Student: A phenylalanine sits on a loop of this site, just after a proline and two acidic residues. The target is a Rieske domain-containing protein from Pseudomonadota: MSFERGIVLAQLDALQDPGALVVVPHPDEPFASILLTRKGDRIAAFRNKCPHAGYPLQRSDGRVMVQEGRYIVCAAHGASFGIEDGRCAGGPCNNGDALERIAIVVRDGVVRVA

The starting antibody Fv, numbered sequentially along each chain, is: VH: QVQLQHSGGGLEQPGGSLRISCAASGFTLGNVYMSWVRQAPGKGLQWVSTIQTANGQTHYADSVRGRFTVSRDTSKNMVYLQMNSLRVEDTALYYCVKWDAKDVFWGQGTLVTVSS VL: DIQMTQSPATLSVSPGETVTLSCRASQSVENYLAWYRHKAGQAPMILVSGASNRASGAPARFSGSGYGTEFTLTITSLQSEDFAVYYCLQYKKVSLTFGQGTKVEVK

Backbone model:
């Protein structure tokens, strides 16, 4: 699934540093969600779909687990991914697995789809 | 483990009202979707409504919009369907359905009959 | 909005046979496709979610495949409890839509 260019995903100050946030740009498509990550000035976006089983990464309370300020940990099975590059770093994910990156721009404190 | 217990079905006249309920056990209403789906006699399944239990956001099929209201009570782990201005075509077995990215679970259904 | 079309409408087969059921979506649902079996007087039983992930508790003889608009459910070695109606459903959108069903009946 692709997202429309220019859609506002979040205000930058809504992201903890380091941190991650799940957003749903279109409420009627609950699984078309985007995982935003932040570490310093590095902001990244990924499709919120774990490559192992296709589940969203957040916990049932909506929070995303960030380990050691370095890894996003999938709540379903514990697979971990680099907070900046989205590449599998451990757990039940295959070699070469990665979160699907979504292009973004950050301007004037706003994160948008590019 | 996951159970969806229905109540509130029955017989009603056209233009009347009825509320049906779904009691959830084995999980907490939280970050899941709950839907009402119905099956008229001899027909296929038809989606009626969906509620996102975390924030209460609702969605309705065009055939019921303005007449039916889905709601939840998270403290009681309950989902409700308030059916107003009932029509004969609303006669069906109504299922409560719990779903998320992983799983879909169905209740046993409760029969709603609308006839004069 | 998203139309789901199943084929065939009815399938007459003998126990022990292998069958394949088809489901087509009017627009892409990616892999947000589930299959379930429905026997009269019982709650529907989920068989497959995510197009190809067999549900916990579903017998191993069920397998699903597909992506986008075309999907199949394969049942190997049909058992007596498999003579029922099978439905596909899409859950890409909160407005769930269903195929009209495939009735699998004993020859």
């Amino acid at each position: 699934m692709s997202f429309e260019r220019g859609i506002v995903l979040a205000q930058l100050d809504a992201l903890q540093d380091p941190g991650a946030l799940v957003v749903v740009p279109h409420p009627d498509e609950p699984f078309a969600s985007i995982l935003l990550t932040r570490k310093g000035d590095r902001i990244a976006a990924f499709r919120n779909k774990c490559p192992h089983a296709g589940y969203p990464l957040q916990r049932s309370d909506g929070r995303v687990m960030v380990q050691e300020g370095r890894y996003i940990v999938c709540a379903a099975h514990g697979a971990s991914f680099g907070i900046e590059d989205g590449r599998c770093a451990g757990g039940p994910c295959n070699n070469g697995d990665a979160l699907e990156r979504i292009a973004i721009v950050v301007r004037d404190g706003v994160v948008r789809v590019a | 483990q996951v159970q969806l217990q229905h109540s509130g079905g029955g017989l009603e006249q056209p233009g009347g009202s009825l509320r049906i309920s779904c009691a959830a056990s084995g999980f907490t209403l939280g970050n899941v979707y709950m839907s009402w789906v119905r099956q008229a006699p001899g027909k296929g399944l038809q989606w009626v409504s969906t509620i996102q239990t975390a924030n209460g956001q609702t969605h309705y099929a065009d055939s019921v919009r303005g007449r039916f209201t889905v709601s939840r009570d998270t403290s009681k782990n309950m989902v409700y369907l308030q059916m107003n201005s009932l029509r004969v075509e609303d006669t069906a077995l109504y299922y409560c359905v719990k779903w998320d990215a992983k799983d879909v679970f169905w209740g046993q259904g409760t029969l709603v009959t609308v006839s004069s | 909005d998203i139309q789901m079309t199943q084929s065939p409408a009815t399938l007459s087969v003998s126990p022990g046979e292998t069958v394949t059921l088809s489901c087509r979506a009017s627009q892409s649902v990616e892999n947000y496709l589930a299959w379930y079996r429905h026997k009269a007087g019982q709650a529907p039983m989920i068989l497959v979610s995510g197009a190809s992930n067999r549900a916990s508790g579903a017998p191993a003889r069920f397998s699903g495949s597909g992506y986008g608009t075309e999907f199949t459910l394969t049942i190997t070695s049909l058992q007596s409890e498999d003579f029922a109606v099978y439905y596909c459903l899409q859950y890409k959108k909160v407005s769930l839509t269903f195929g009209q069903g495939t009735k699998v009946e004993v020859k």

How does it meet that phenylalanine?

Tutor: Target Phe31 lies against VH Trp99 and Ala101 and VL Tyr32 and Tyr91. All structures and outcomes here come from computation, not experiment. Each mutant is built on the best design so far, the template, and compared with it.

Student: What does VH tyrosine 33 to asparagine do, in CDR-H1?

Tutor: Predicted affinity is about level, so the template stays. Tyrosine rests on target Pro30, while asparagine only grazes Pro30 and Phe31, suggesting the ring is dispensable in this setting.

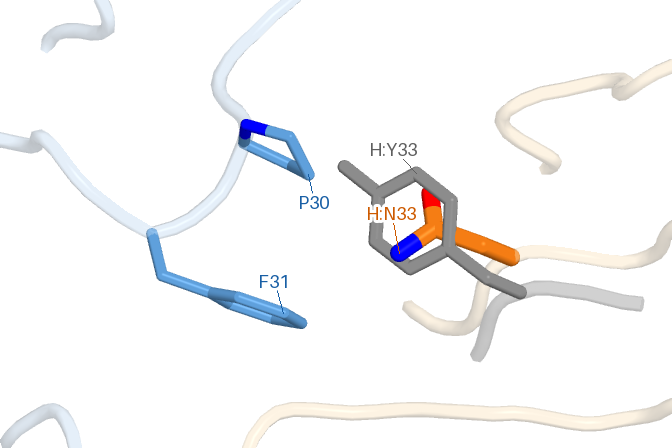
VH tyrosine 33 (gray) to asparagine (orange), with target Pro30 and Phe31 (blue). In every panel, a dashed line is a polar contact in that particular model; a bond that most other predictions lack is treated as absent in the text.

Student: And VL glutamate 30 to aspartate with tyrosine 32 to arginine, in CDR-L1?

Tutor: Predicted affinity falls. Glu30 only brushes the target, but Tyr32 lies against target Phe31 and hydrogen-bonds to its backbone. The mutant cannot be placed reliably, so blaming the lost ring is an inference.

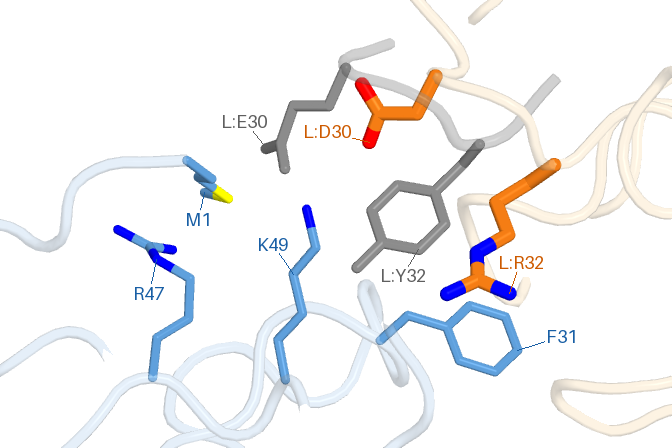
VL glutamate 30 to aspartate and tyrosine 32 to arginine, with target Phe31, Arg47 and Lys49.

Student: Suppose that pair comes with VL valine 94 to phenylalanine, in CDR-L3?

Tutor: Predicted affinity falls steeply, and the pose is uncertain. Val94 fits against target Asp28 and Pro30, with a backbone-to-backbone hydrogen bond to Asp28. Phenylalanine deepens the pair's loss, perhaps by crowding that close approach.

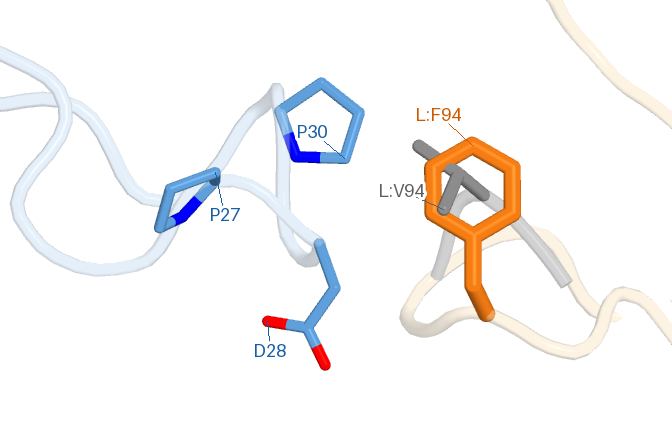
VL valine 94 to phenylalanine, laid onto the template's pose, with target Pro27, Asp28 and Pro30.

Student: What about VL tyrosine 91 to threonine and valine 94 to glutamine?

Tutor: This mutant underperforms badly in silico and has no dependable pose. Polar side chains may poorly replace Tyr91 against target Phe31 and Val94 against target Pro30, but their effects cannot be separated.

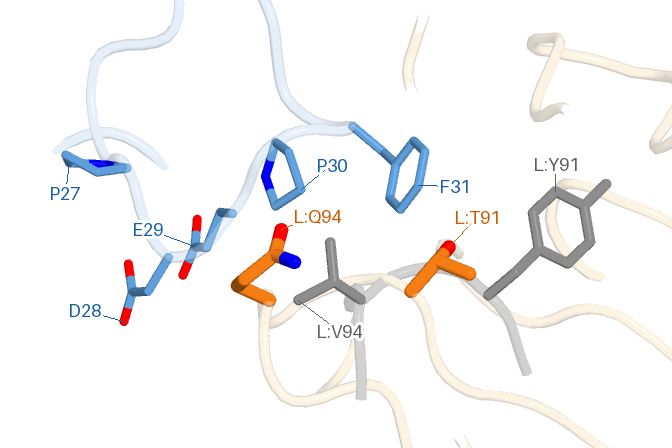
VL tyrosine 91 to threonine and valine 94 to glutamine, with target Asp28, Pro30 and Phe31.

Student: How does VH alanine 101 to methionine fare, in CDR-H3?

Tutor: Predicted affinity hardly moves, and alanine stays. The longer side chain touches the same target residues, Phe31 and Pro56. VH Asn31 gains a backbone hydrogen bond with target Ser60, to no evident benefit.

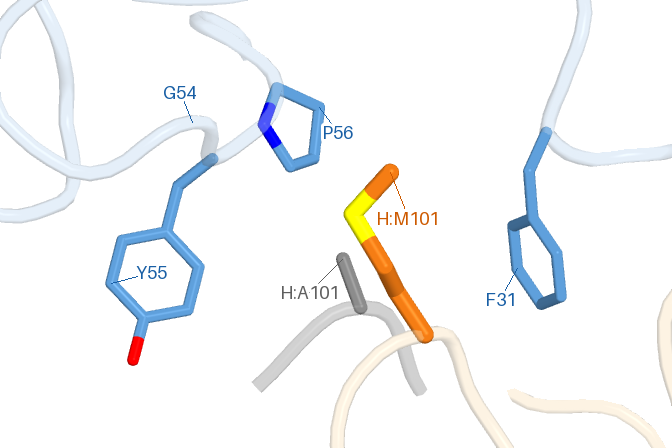
VH alanine 101 to methionine, with target Phe31 and Pro56.

Student: And VH alanine 54 to serine with lysine 102 to arginine?

Tutor: It roughly ties in silico, so neither is kept. Position 54, in CDR-H2, makes no lasting contact either way, and arginine, long and positive like lysine, leans on the same target Tyr55.

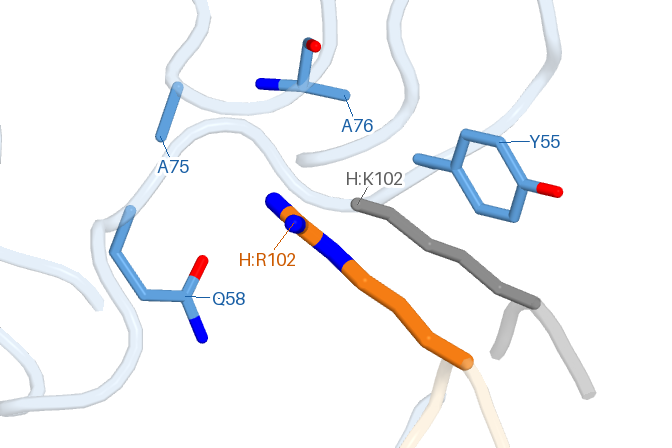
VH lysine 102 to arginine, with target Tyr55 and Ala76.

Student: What of VH tyrosine 33 to glutamate, with VL asparagine 31 to arginine and valine 94 to isoleucine?

Tutor: Predicted affinity falls sharply, with no trustworthy pose to explain it. VL Asn31 hydrogen-bonds to target Lys49, which might repel arginine. Glutamate would bring charge beside target Pro30, and isoleucine extra bulk.

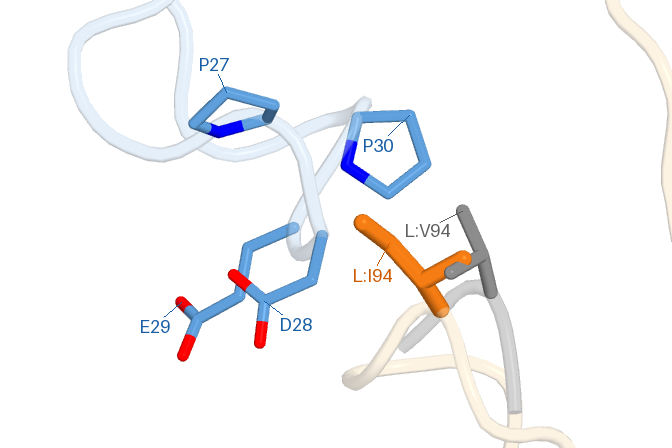
VL valine 94 to isoleucine, laid onto the template's pose, with target Asp28 and Pro30.

Student: And VL lysine 92 to tyrosine, in CDR-L3?

Tutor: Predicted affinity rises, and this becomes the template. Lysine skims target Asp28, Glu29 and Pro30, whereas tyrosine settles against Glu29, probably offering a broader surface. Elsewhere, VH Gln57 meets target Pro27, VL Glu30 forms a salt bridge with target Lys49, and VL Asn53 hydrogen-bonds to target Tyr55.

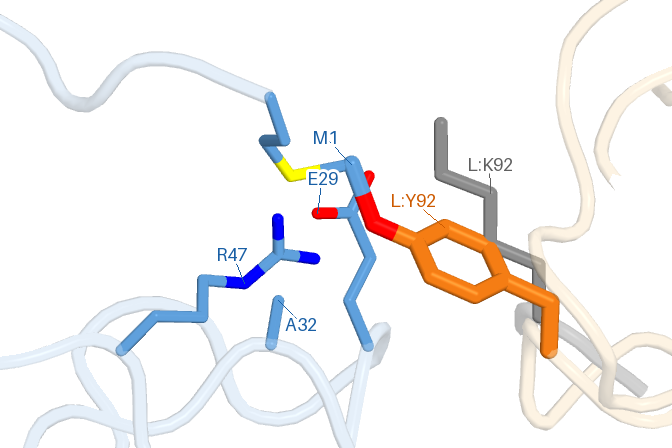
VL lysine 92 to tyrosine, with target Met1 and Glu29.

Student: What happens with VH aspartate 100 to asparagine and VL valine 94 to isoleucine?

Tutor: There is a large fall in predicted affinity, and no clear pose. Asp100 only grazes target Phe31, while Val94 holds target Asp28 and Pro30. Suspicion returns to position 94, though Asp100 might help shape CDR-H3.

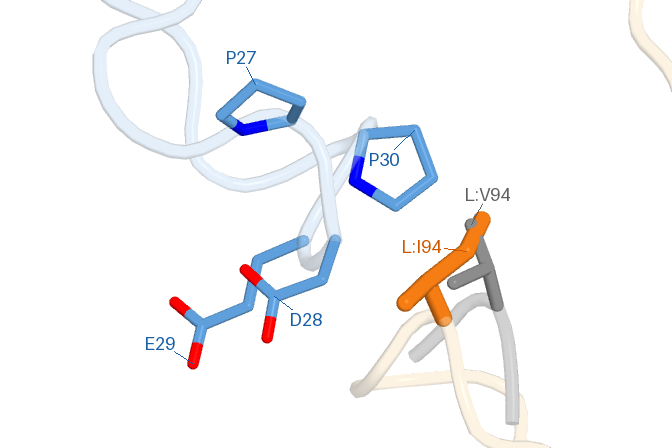
VL valine 94 to isoleucine, laid onto the template's pose, with target Pro27 through Pro30.

Student: How about VH alanine 101 to valine, with VL tyrosine 32 to aspartate and tyrosine 91 to valine?

Tutor: It underperforms severely in silico. All three original residues touch target Phe31, Tyr91 only lightly. Removing two rings plausibly strips its nonpolar surroundings, though the new contacts are unresolved.

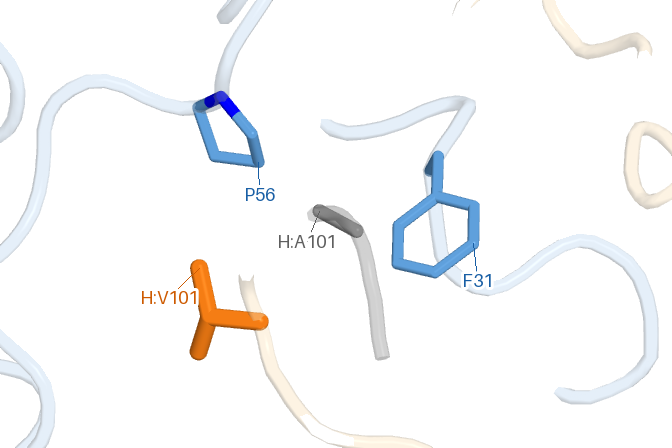
VH alanine 101 to valine, laid onto the template's pose, with target Phe31 and Pro56.

Student: And VH tyrosine 33 to phenylalanine with alanine 101 to phenylalanine?

Tutor: The pair outperforms the template in silico and is carried forward. Phe33 keeps target Pro30 and adds Phe31; Phe101 keeps target Phe31 and Pro56 and adds Tyr55. The extra aromatic packing seems to outweigh losing VH Gln57's packing and VL Asn53's hydrogen bond.

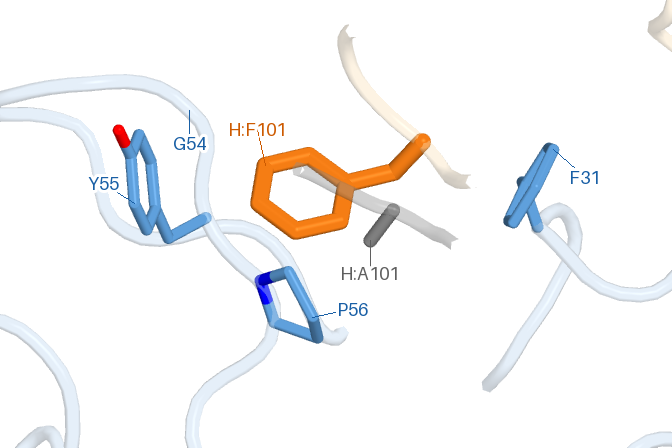
VH alanine 101 to phenylalanine, with target Phe31, Tyr55 and Pro56.

Student: What about VH phenylalanine 33 to tyrosine, plus lysine 102 to phenylalanine?

Tutor: Predicted affinity falls. Where lysine brushes target Tyr55, Phe102 covers Tyr55 and Ala76, and hydrogen bonds appear elsewhere. Yet Tyr33 loses target Phe31, which may matter more, although either substitution could be responsible.

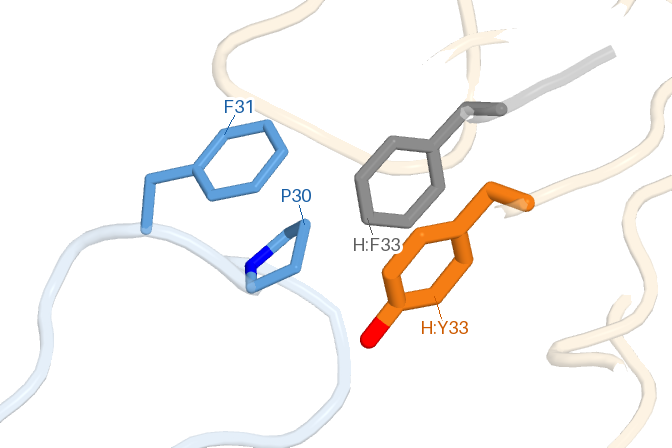
VH phenylalanine 33 to tyrosine, with target Pro30 and Phe31.

Student: And VL glutamate 30 to aspartate with lysine 93 to arginine?

Tutor: This one underperforms in silico. Asp30 retains the salt bridge to target Arg47 and adds one to Lys49, while Arg93 adds a bridge to target Glu29, which lysine merely rests against. These contacts do not explain the loss.

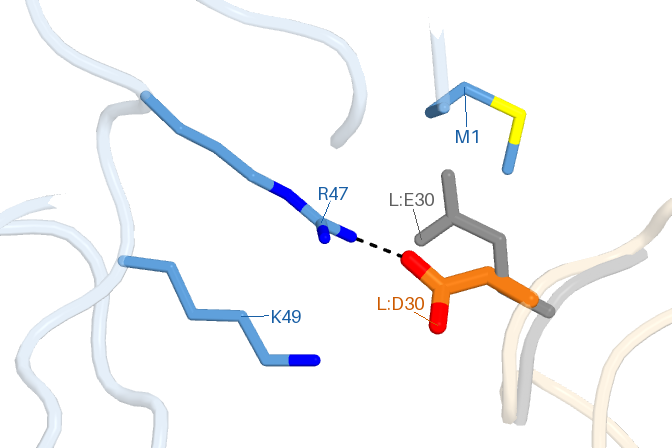
VL glutamate 30 to aspartate, with target Arg47 and Lys49.

Student: What comes of VH glutamine 57 to asparagine, with VL asparagine 31 to glycine and tyrosine 32 to leucine?

Tutor: Predicted affinity rises, and all three enter the template. Positions 57 and 31 give up faint contacts with target Pro27 and Lys49, respectively, while leucine takes tyrosine's place against target Phe31. An aliphatic side chain apparently suffices there, but no single substitution can take the credit.

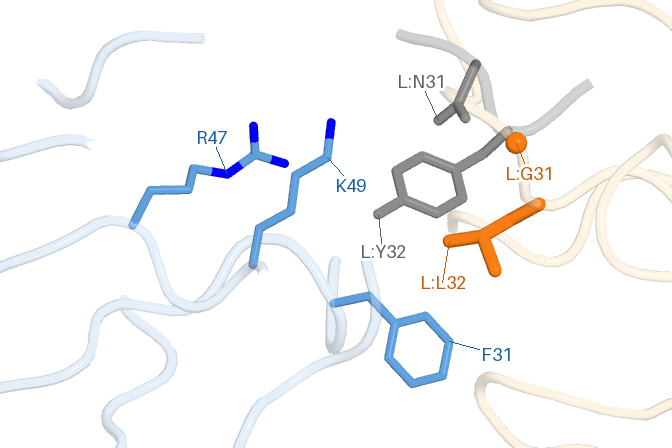
VL asparagine 31 to glycine and tyrosine 32 to leucine, with target Phe31 and Lys49.

Student: And VH glycine 30 to serine with VL lysine 93 to arginine?

Tutor: Predicted affinity falls. Neither glycine nor serine steadily touches the target from CDR-H1, and Arg93 again adds a salt bridge to target Glu29. Both mutants carrying it lose ground, perhaps because the bridge does not repay the cost of shedding water.

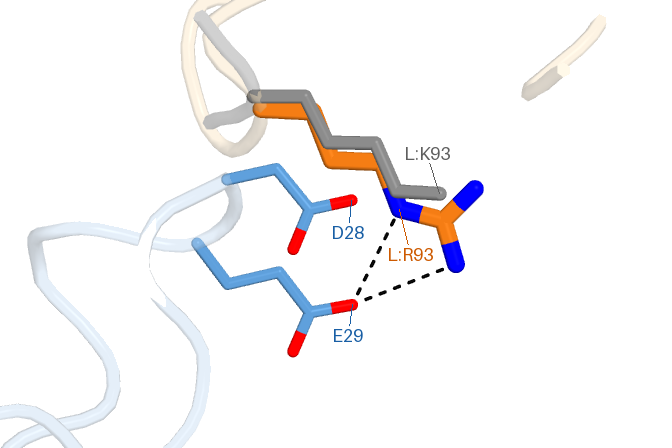
VL lysine 93 to arginine, with target Asp28 and Glu29.

Student: What does VH phenylalanine 101 to methionine do?

Tutor: It underperforms by a wide margin in silico. Methionine reaches target Phe31, Tyr55 and Pro56 but misses Gly54, and VH Asn31 loses its hydrogen bond to the backbone of target Ser60. A flexible chain probably fills this space less well than a flat ring.

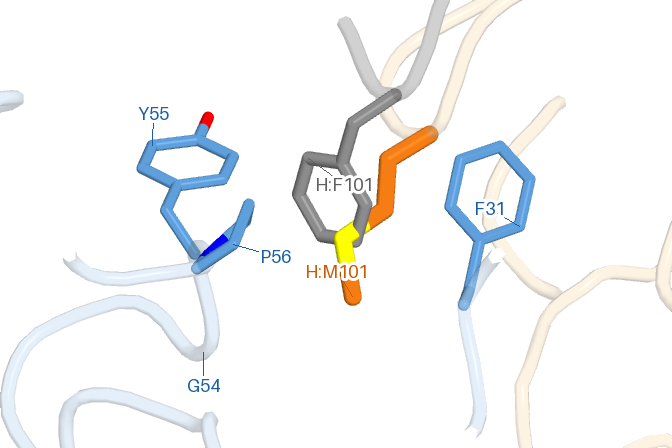
VH phenylalanine 101 to methionine, with target Phe31, Gly54, Tyr55 and Pro56.

Student: And VH phenylalanine 101 to leucine?

Tutor: Predicted affinity falls a long way. Leucine keeps target Phe31 and Tyr55 but loses Gly54 and Pro56, so hydrophobicity alone seems insufficient.

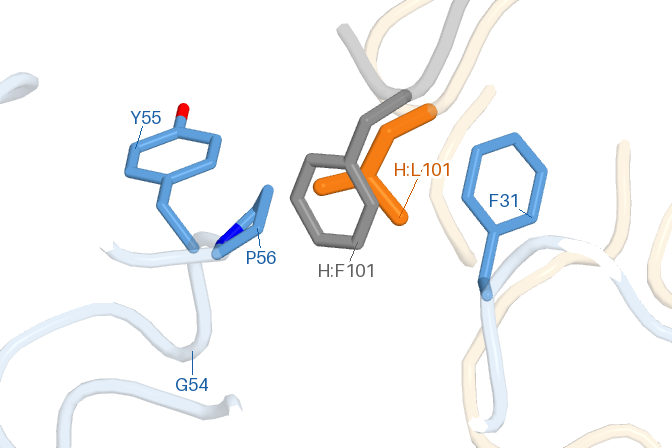
VH phenylalanine 101 to leucine, with target Phe31, Gly54, Tyr55 and Pro56.

Student: Which design is best overall?

Tutor: The template carrying VH Phe33, Asn57 and Phe101 with VL Gly31, Leu32 and Tyr92. It far outperforms the start in silico, and its interface is predicted with moderate confidence: VH: QVQLQHSGGGLEQPGGSLRISCAASGFTLGNVFMSWVRQAPGKGLQWVSTIQTANGNTHYADSVRGRFTVSRDTSKNMVYLQMNSLRVEDTALYYCVKWDFKDVFWGQGTLVTVSS VL: DIQMTQSPATLSVSPGETVTLSCRASQSVEGLLAWYRHKAGQAPMILVSGASNRASGAPARFSGSGYGTEFTLTITSLQSEDFAVYYCLQYYKVSLTFGQGTKVEVK

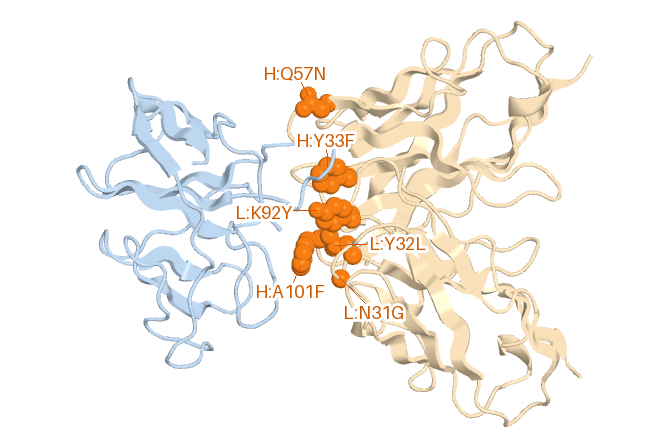
The final complex, with the target pale blue, the binder pale orange and substituted side chains as orange spheres.

Student: So what does this target want from a binder?

Tutor: The predictions favor nonpolar cover for target Pro30 and Phe31, supplied by VH Phe33, VH Trp99 and VL Leu32. The clearest preference is for an aromatic ring at VH 101, spanning target Phe31 and Gly54 through Pro56. They also favor VL Tyr92 against target Glu29, and compact VL Val94 beside target Asp28. Polar contacts complete the modelled interface: VH Asn31 with target Ser60, VL Glu30 with target Arg47, and VL framework Tyr67 with target Lys49.

They disfavor methionine or leucine in place of VH Phe101. Less certainly, since these substitutions come in combinations, they disfavor replacing VL Val94, putting a charge at VL 32, and arginine at VL 93, despite its extra salt bridge.